# Side-chain edits in a minibinder against a Bacteroidales polyketide cyclase

The target was a polyketide cyclase from Bacteroidales.

Target sequence: MAKYESSVKQVNAPVERVYSVISDLERLRPVIEMAQNNEMIKEKLREAGQDPAQLEKLKDMNLTSDRVSFPAPMVGEVAVAIIEREENKCVKFETEKSPIDANLWIQVLPVTDTTSKMRVTLKADLNPMMKMILGSKLEKGIDQFADMLCMLPYNFI

Starting binder sequence: EREREREEEEYAIYLLEFVFYFIINFLAIVVSSGLSSESRSRFLSKLDKALSAYSEISEAIKERLKEAEEEEEEEEEEE

A model of the two together, with the target as the first chain:
Amino acid sequence: MAKYESSVKQVNAPVERVYSVISDLERLRPVIEMAQNNEMIKEKLREAGQDPAQLEKLKDMNLTSDRVSFPAPMVGEVAVAIIEREENKCVKFETEKSPIDANLWIQVLPVTDTTSKMRVTLKADLNPMMKMILGSKLEKGIDQFADMLCMLPYNFI
Amino acid sequence: EREREREEEEYAIYLLEFVFYFIINFLAIVVSSGLSSESRSRFLSKLDKALSAYSEISEAIKERLKEAEEEEEEEEEEE
């Protein structure tokens, strides 16, 4: 399996706050309806070269505390689930019924009473061509994803 | 084998769609949270980088799928 790790990121929130958010996928259900009608979000997507009509697809996401899925053409359903939780330390995700075996870990540790640190790791069983094509792009992508995770407003969720 | 590889490559595009949707949910959380203008601006800067990385990966996978379709057509013509 190919392994792609982020650098370690500082989070300006206690580890318990961070863990409570990342361990519950229903926390990712906020204001989807508001986002679809929010011109700031639409404008940001346009600036990034993305079609804001893609916001409509968020309505098709099915979330539980453990699982997120959406319907996909030709494959039926694409889903990812939390399969392991280590309280205040780690959440492990895994693809369900996927031709690609993939796992993602979000690891957290306390730094102070009000700060923590985080690292994101992806392991995926990619075919040789995909591993060659995506190599450094996936490492960069995982690092950017971790940057965004560490900047979420954990103290206000 | 080749069919399995094509299935993996097509599925990878849908797994990337998860990433894109998570990024959008993160943006929605930040926009709705009442963070300071400075904190929001820092997040949006990281968002730009994340969307760029997503696009690079998505394009690389799509190019691979296009090449695979061309290889299949060439093999059919040789038969």

All structures and binding effects described here, however plausible, were computed rather than measured.

## 1. F43H

Binder F43, in helix 2, lay against target M148 and M151. The prediction flagged F43H as a possible affinity loss, and the starting design remained the running best. Histidine kept M151 but lost M148, suggesting that a smaller, polar ring suited these methionines less well.

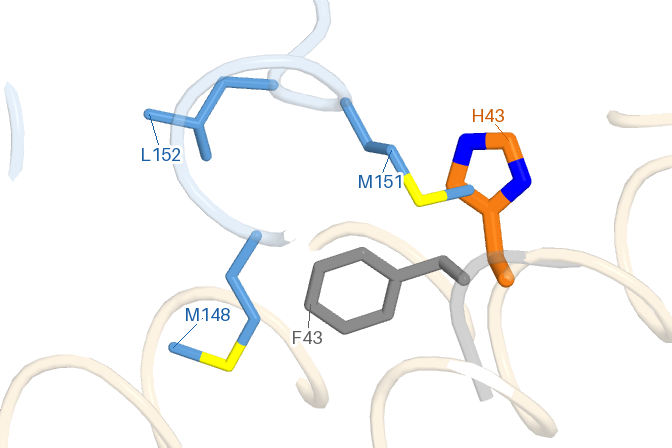
F43H is shown with the old side chain in gray, the new one in orange, and target M148, M151 and L152 in blue. These views use one predicted model apiece and draw its polar contacts as dashes; the text counts only contacts that most of the models share.

## 2. E8R

Binder E8, in helix 1, touched target P99 and I100 and hydrogen-bonded to N127. The computed binding verdict on E8R was steady, and the edit was not kept. Arginine traded the I100 and N127 contacts for a salt bridge to target D125 and a hydrogen bond to its backbone, apparently an even exchange.

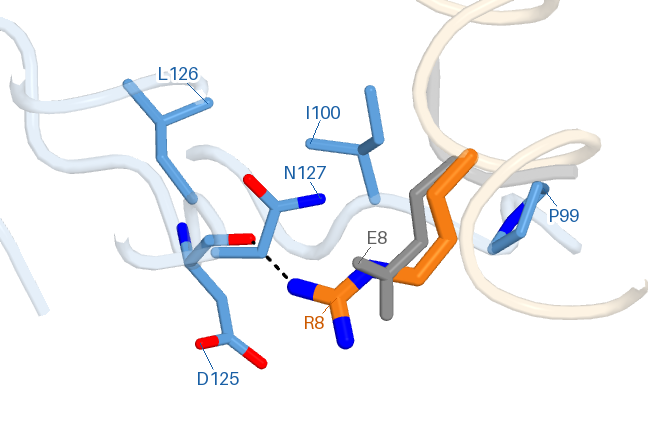
E8R is shown beside target P99, I100, D125 and N127.

## 3. F26L+K49F

Binder F26, in helix 1, nestled among target F145, M148, L149 and L152, while binder K49, in helix 2, grazed target Q144. Against the running best, F26L+K49F was predicted to give a far poorer binder. Leucine retained only L152, and position 49 stayed peripheral. Lost aromatic packing was the likelier cause, although the edits were not separated.

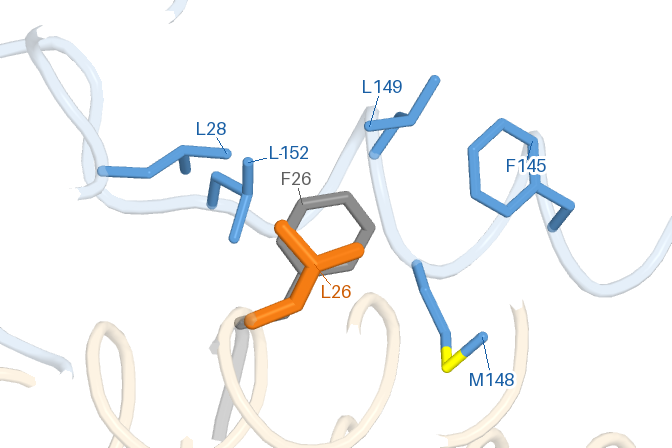
F26L is shown with target F145, M148, L149 and L152.

## 4. F43I+I61L

In helix 2, binder F43 contacted target M148 and M151, and binder I61 contacted target M130 and L134. With F43I+I61L present, modelled binding appeared diminished. Leucine preserved both partners, whereas isoleucine lost M148, as histidine had. This pointed to a need for phenylalanine's reach at position 43, without excluding a cost from I61L.

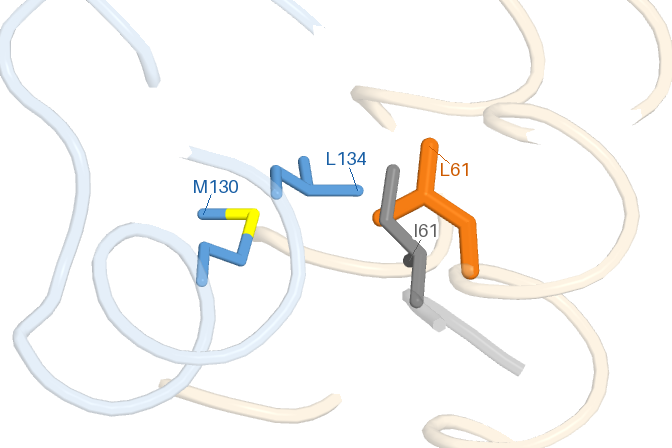
I61L is shown beside target M130 and L134.

## 5. L35S+I57Q

Binder L35, in the loop, touched target P153, and binder I57, in helix 2, rested on target K137 and L138. In predicted binding, L35S+I57Q was far inferior to the running best. The variant could not be placed reliably on the target, leaving no contacts to interpret. Making both hydrophobic side chains polar may have removed needed anchoring.

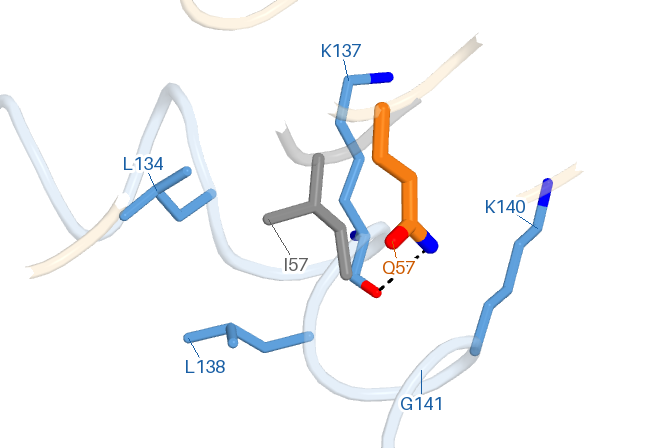
I57Q is shown with target L134, K137, L138 and K140.

## 6. F26I

This edit changed only binder F26, the partner of target F145, M148, L149 and L152. F26I was flagged for a large predicted affinity loss. Isoleucine held M148 and L152 but missed F145 and L149, probably because a short, branched side chain could not fill the space occupied by the ring.

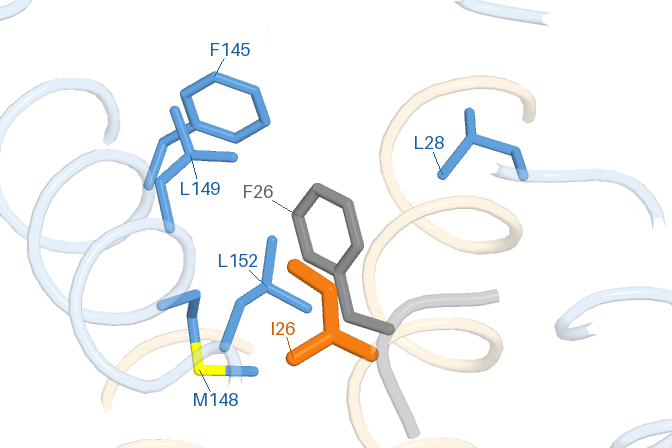
F26I is shown among target L28, F145, M148, L149 and L152.

## 7. N25L

Binder N25, in helix 1, made only glancing contact with target L28, I32 and L58. The computed verdict on N25L was improved binding, and this variant became the running best. Leucine settled against those residues and target V31. The gain plausibly came from replacing an amide, which is costly to bury, with a side chain matching its nonpolar surroundings.

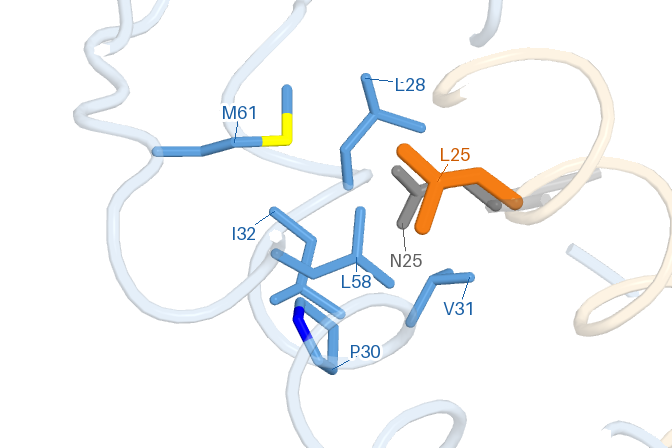
N25L is shown with target L28, V31, I32 and L58.

## 8. L15M+F26Y

Binder L15, in helix 1, touched target T95 and I100, and binder F26 met target F145, M148, L149 and L152. L15M+F26Y was predicted to bind far more poorly than the running best. Methionine exchanged I100 for target V78, and tyrosine lost F145 and L149. The added hydroxyl may have been unwelcome in this hydrophobic patch, though either edit could have contributed.

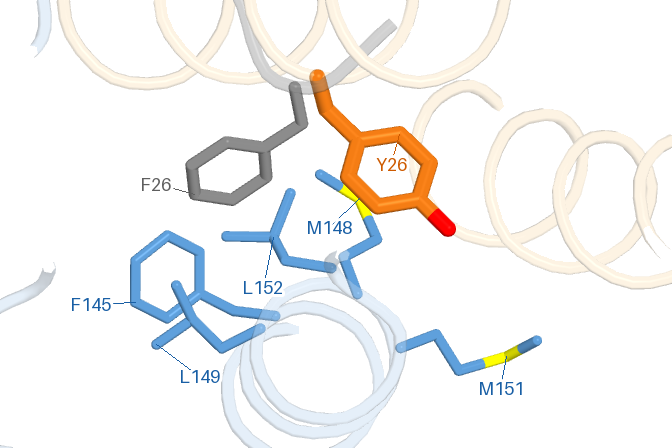
F26Y is shown beside target F145, M148, L149 and L152.

## 9. F26Y+E56D

Binder F26 occupied the same hydrophobic patch, while binder E56, in helix 2, formed a salt bridge with target K140. In the presence of F26Y+E56D, computed binding appeared diminished. Tyrosine again lost target F145 and L149, and the shorter aspartate gave up the bridge and touched target K137. The recurring change in packing made tyrosine the likelier cause.

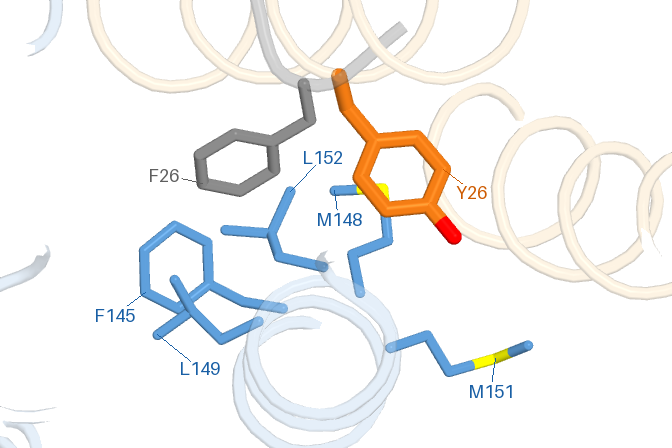
F26Y is shown with target F145, M148, L149, M151 and L152.

## 10. K49R+E56D

Binder K49 brushed target Q144, and binder E56 paired with target K140. For predicted binding, K49R+E56D was on par with the running best and was not retained. Arginine remained marginal, and aspartate again exchanged K140 for target K137. The salt bridge therefore seemed dispensable, as ion pairs exposed to water often are.

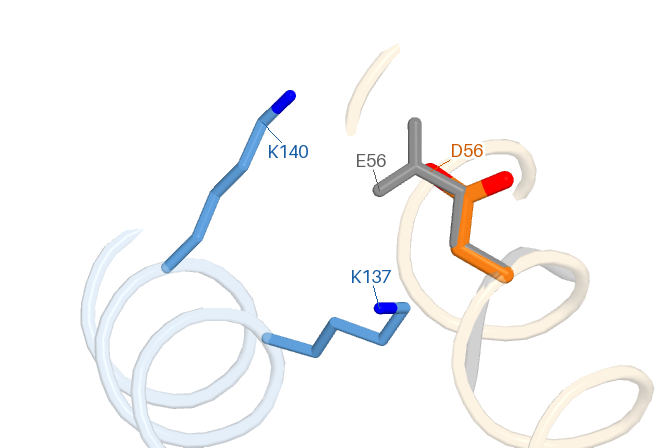
E56D is shown near target K137 and K140.

## 11. L15M+G34P

Binder L15 contacted target T95 and I100, whereas binder G34, in the loop, had no consistent partner. The prediction flagged L15M+G34P as possibly neutral for affinity, and neither edit was kept. Methionine engaged only target V78, and proline reached target F156. Both changes may have been harmless, or one may have offset the other.

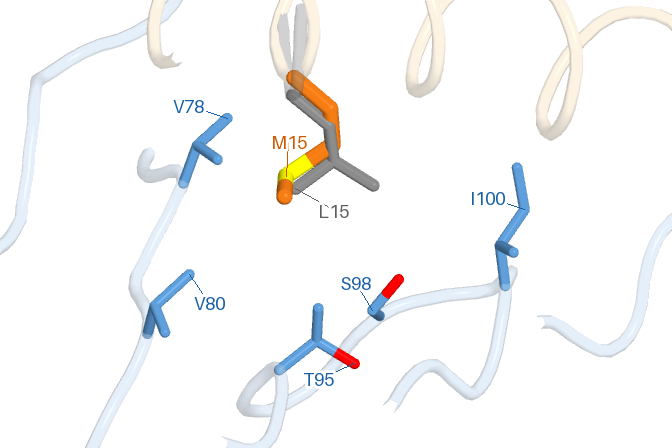
L15M is shown with target V78, T95 and I100.

## 12. F26Y

Tyrosine alone now replaced binder F26, which had contacted target F145, M148, L149 and L152. The computed verdict on F26Y was worsened binding. F145 and L149 were lost once more, suggesting that the site needed a fully nonpolar ring of the appropriate size. The larger penalty of L15M+F26Y implied that methionine had added a cost in that pairing.

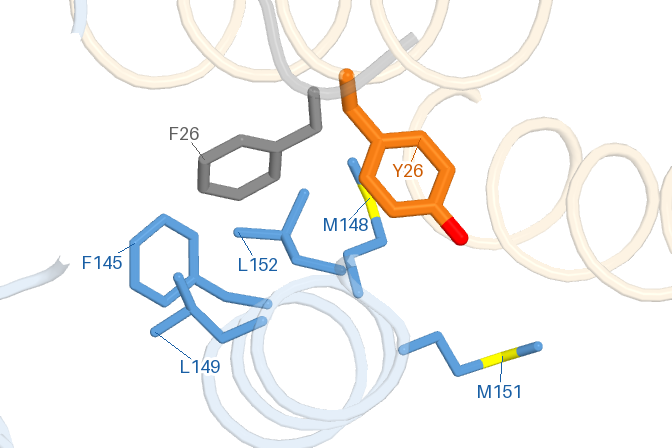
F26Y is shown among target F145, M148, L149 and L152.

## 13. E56D+R64M

Binder E56 bridged to target K140, and binder R64, further along helix 2, lay against target M129 and I133. Against the running best, E56D+R64M was predicted to leave binding unchanged, and it was not adopted. Aspartate only skimmed target K137, while methionine added target M130 and L134 to arginine's partners. The broader contact apparently gave no net benefit in this combination.

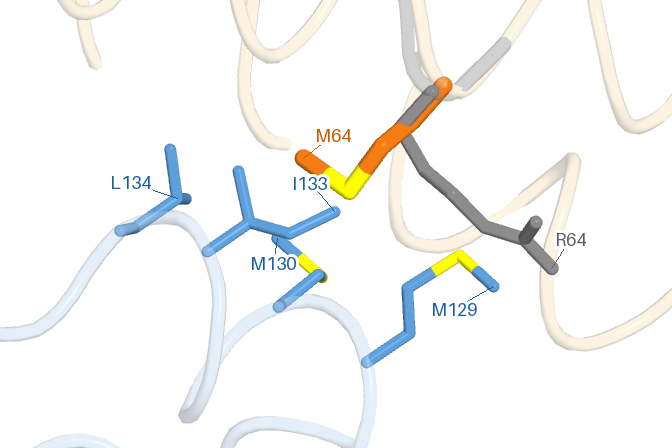
R64M is shown beside target M129, M130, I133 and L134.

## 14. A12L+L16N

In helix 1, binder A12 scarcely reached target I100 and M130, and binder L16 had no stable target contact. With A12L+L16N, modelled binding appeared enhanced, and both edits joined N25L in the running best. The new leucine fitted against target I100, L126 and M130, while asparagine remained without a partner. Filling a hydrophobic gap at position 12 was a plausible explanation, but neither edit was tested alone.

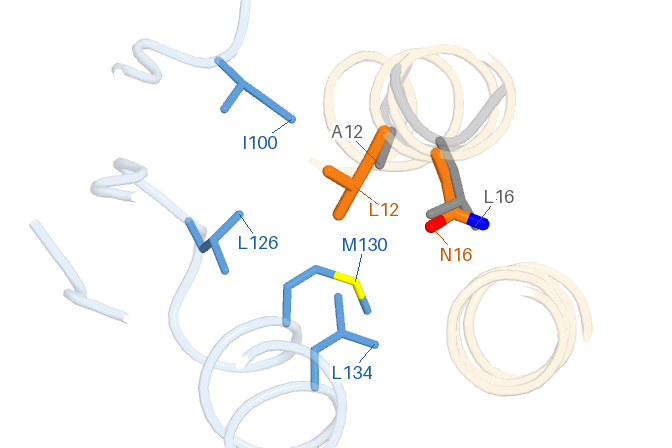
A12L+L16N is shown with target I100, L126, M130 and L134.

## 15. F18L+K46V

Binder F18, in helix 1, covered target strand residues V68, S69, F70, V78, A79 and V80. Binder K46, in helix 2, formed a salt bridge with target D147 and touched M148 and M151. In predicted binding, F18L+K46V was far inferior to the running best. Leucine kept only V80, valine kept the methionines without the bridge, and the binder shifted on the target. Loss of the broad ring, the charge or both probably loosened its seating.

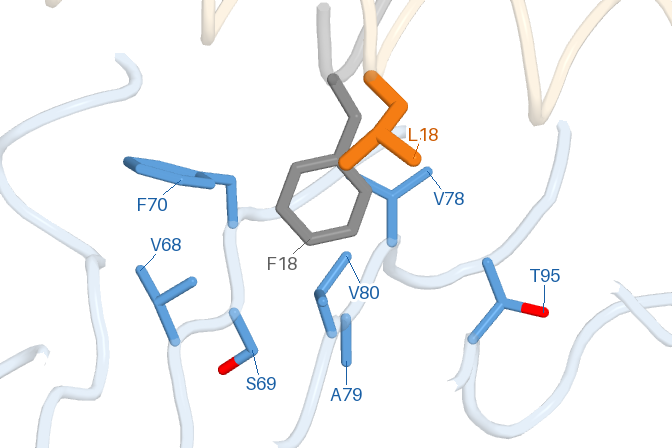
F18L is shown with target V68, F70, V78 and V80.

## 16. E10Y

Binder E10, in helix 1, made no lasting contact with the target. E10Y was flagged as having little predicted effect on affinity and was not kept. Tyrosine reached target M74, but nearby binder residues lost contacts with target V78 and S69, which may have cancelled any benefit.

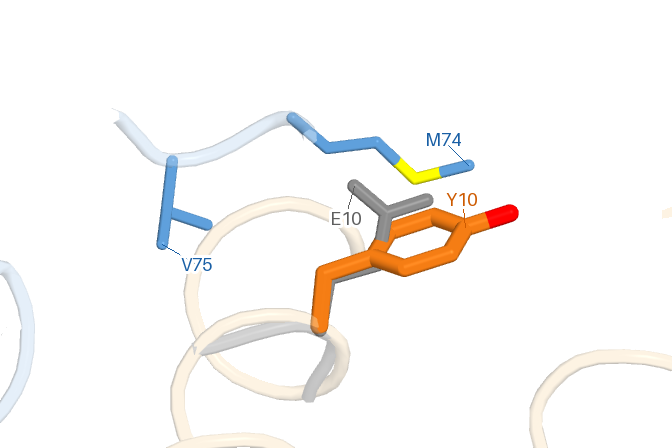
E10Y is shown near target M74 and V75.

## The overall best design and the target's preferences

The overall best design carried A12L+L16N+N25L. It was predicted to bind far better than the starting design, and its interface was modelled with confidence.

Final binder sequence: EREREREEEEYLIYLNEFVFYFIILFLAIVVSSGLSSESRSRFLSKLDKALSAYSEISEAIKERLKEAEEEEEEEEEEE

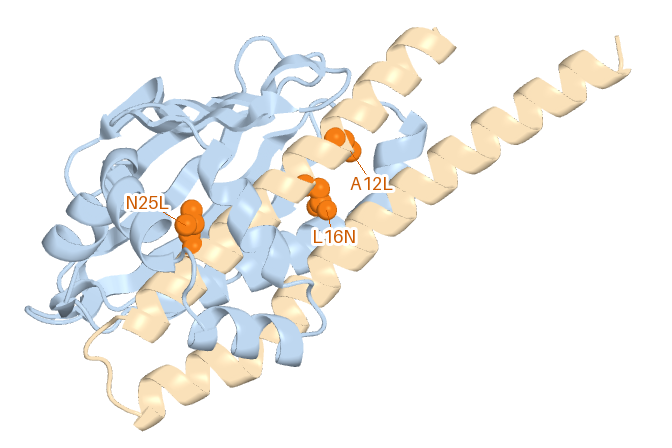
The final complex is shown with the target in pale blue, the binder in pale orange and the side chains of A12L+L16N+N25L as orange spheres.

The predictions favored a closely fitted hydrophobic face on binder helix 1. The firmest evidence supported phenylalanine at position 26, against target F145, M148, L149 and L152, and leucine at 25, against target L28, I32 and L58. In helix 2, phenylalanine was preferred at 43, spanning target M148 and M151.

Paired edits gave less certain support to leucine at binder position 12, phenylalanine at 18 over the target's strands, lysine at 46 beside target D147, and nonpolar side chains at 35 and 57. Binder positions 8, 10, 49, 56 and 64 tolerated some substitution without predicted gain.

The predictions argued against aliphatic or more polar replacements for binder F26 and F43, even one as similar as tyrosine at 26, and against the pairs F18L+K46V and L35S+I57Q. Overall, they favored keeping the aromatic anchors and placing leucine where a small or polar side chain fell short of a hydrophobic patch.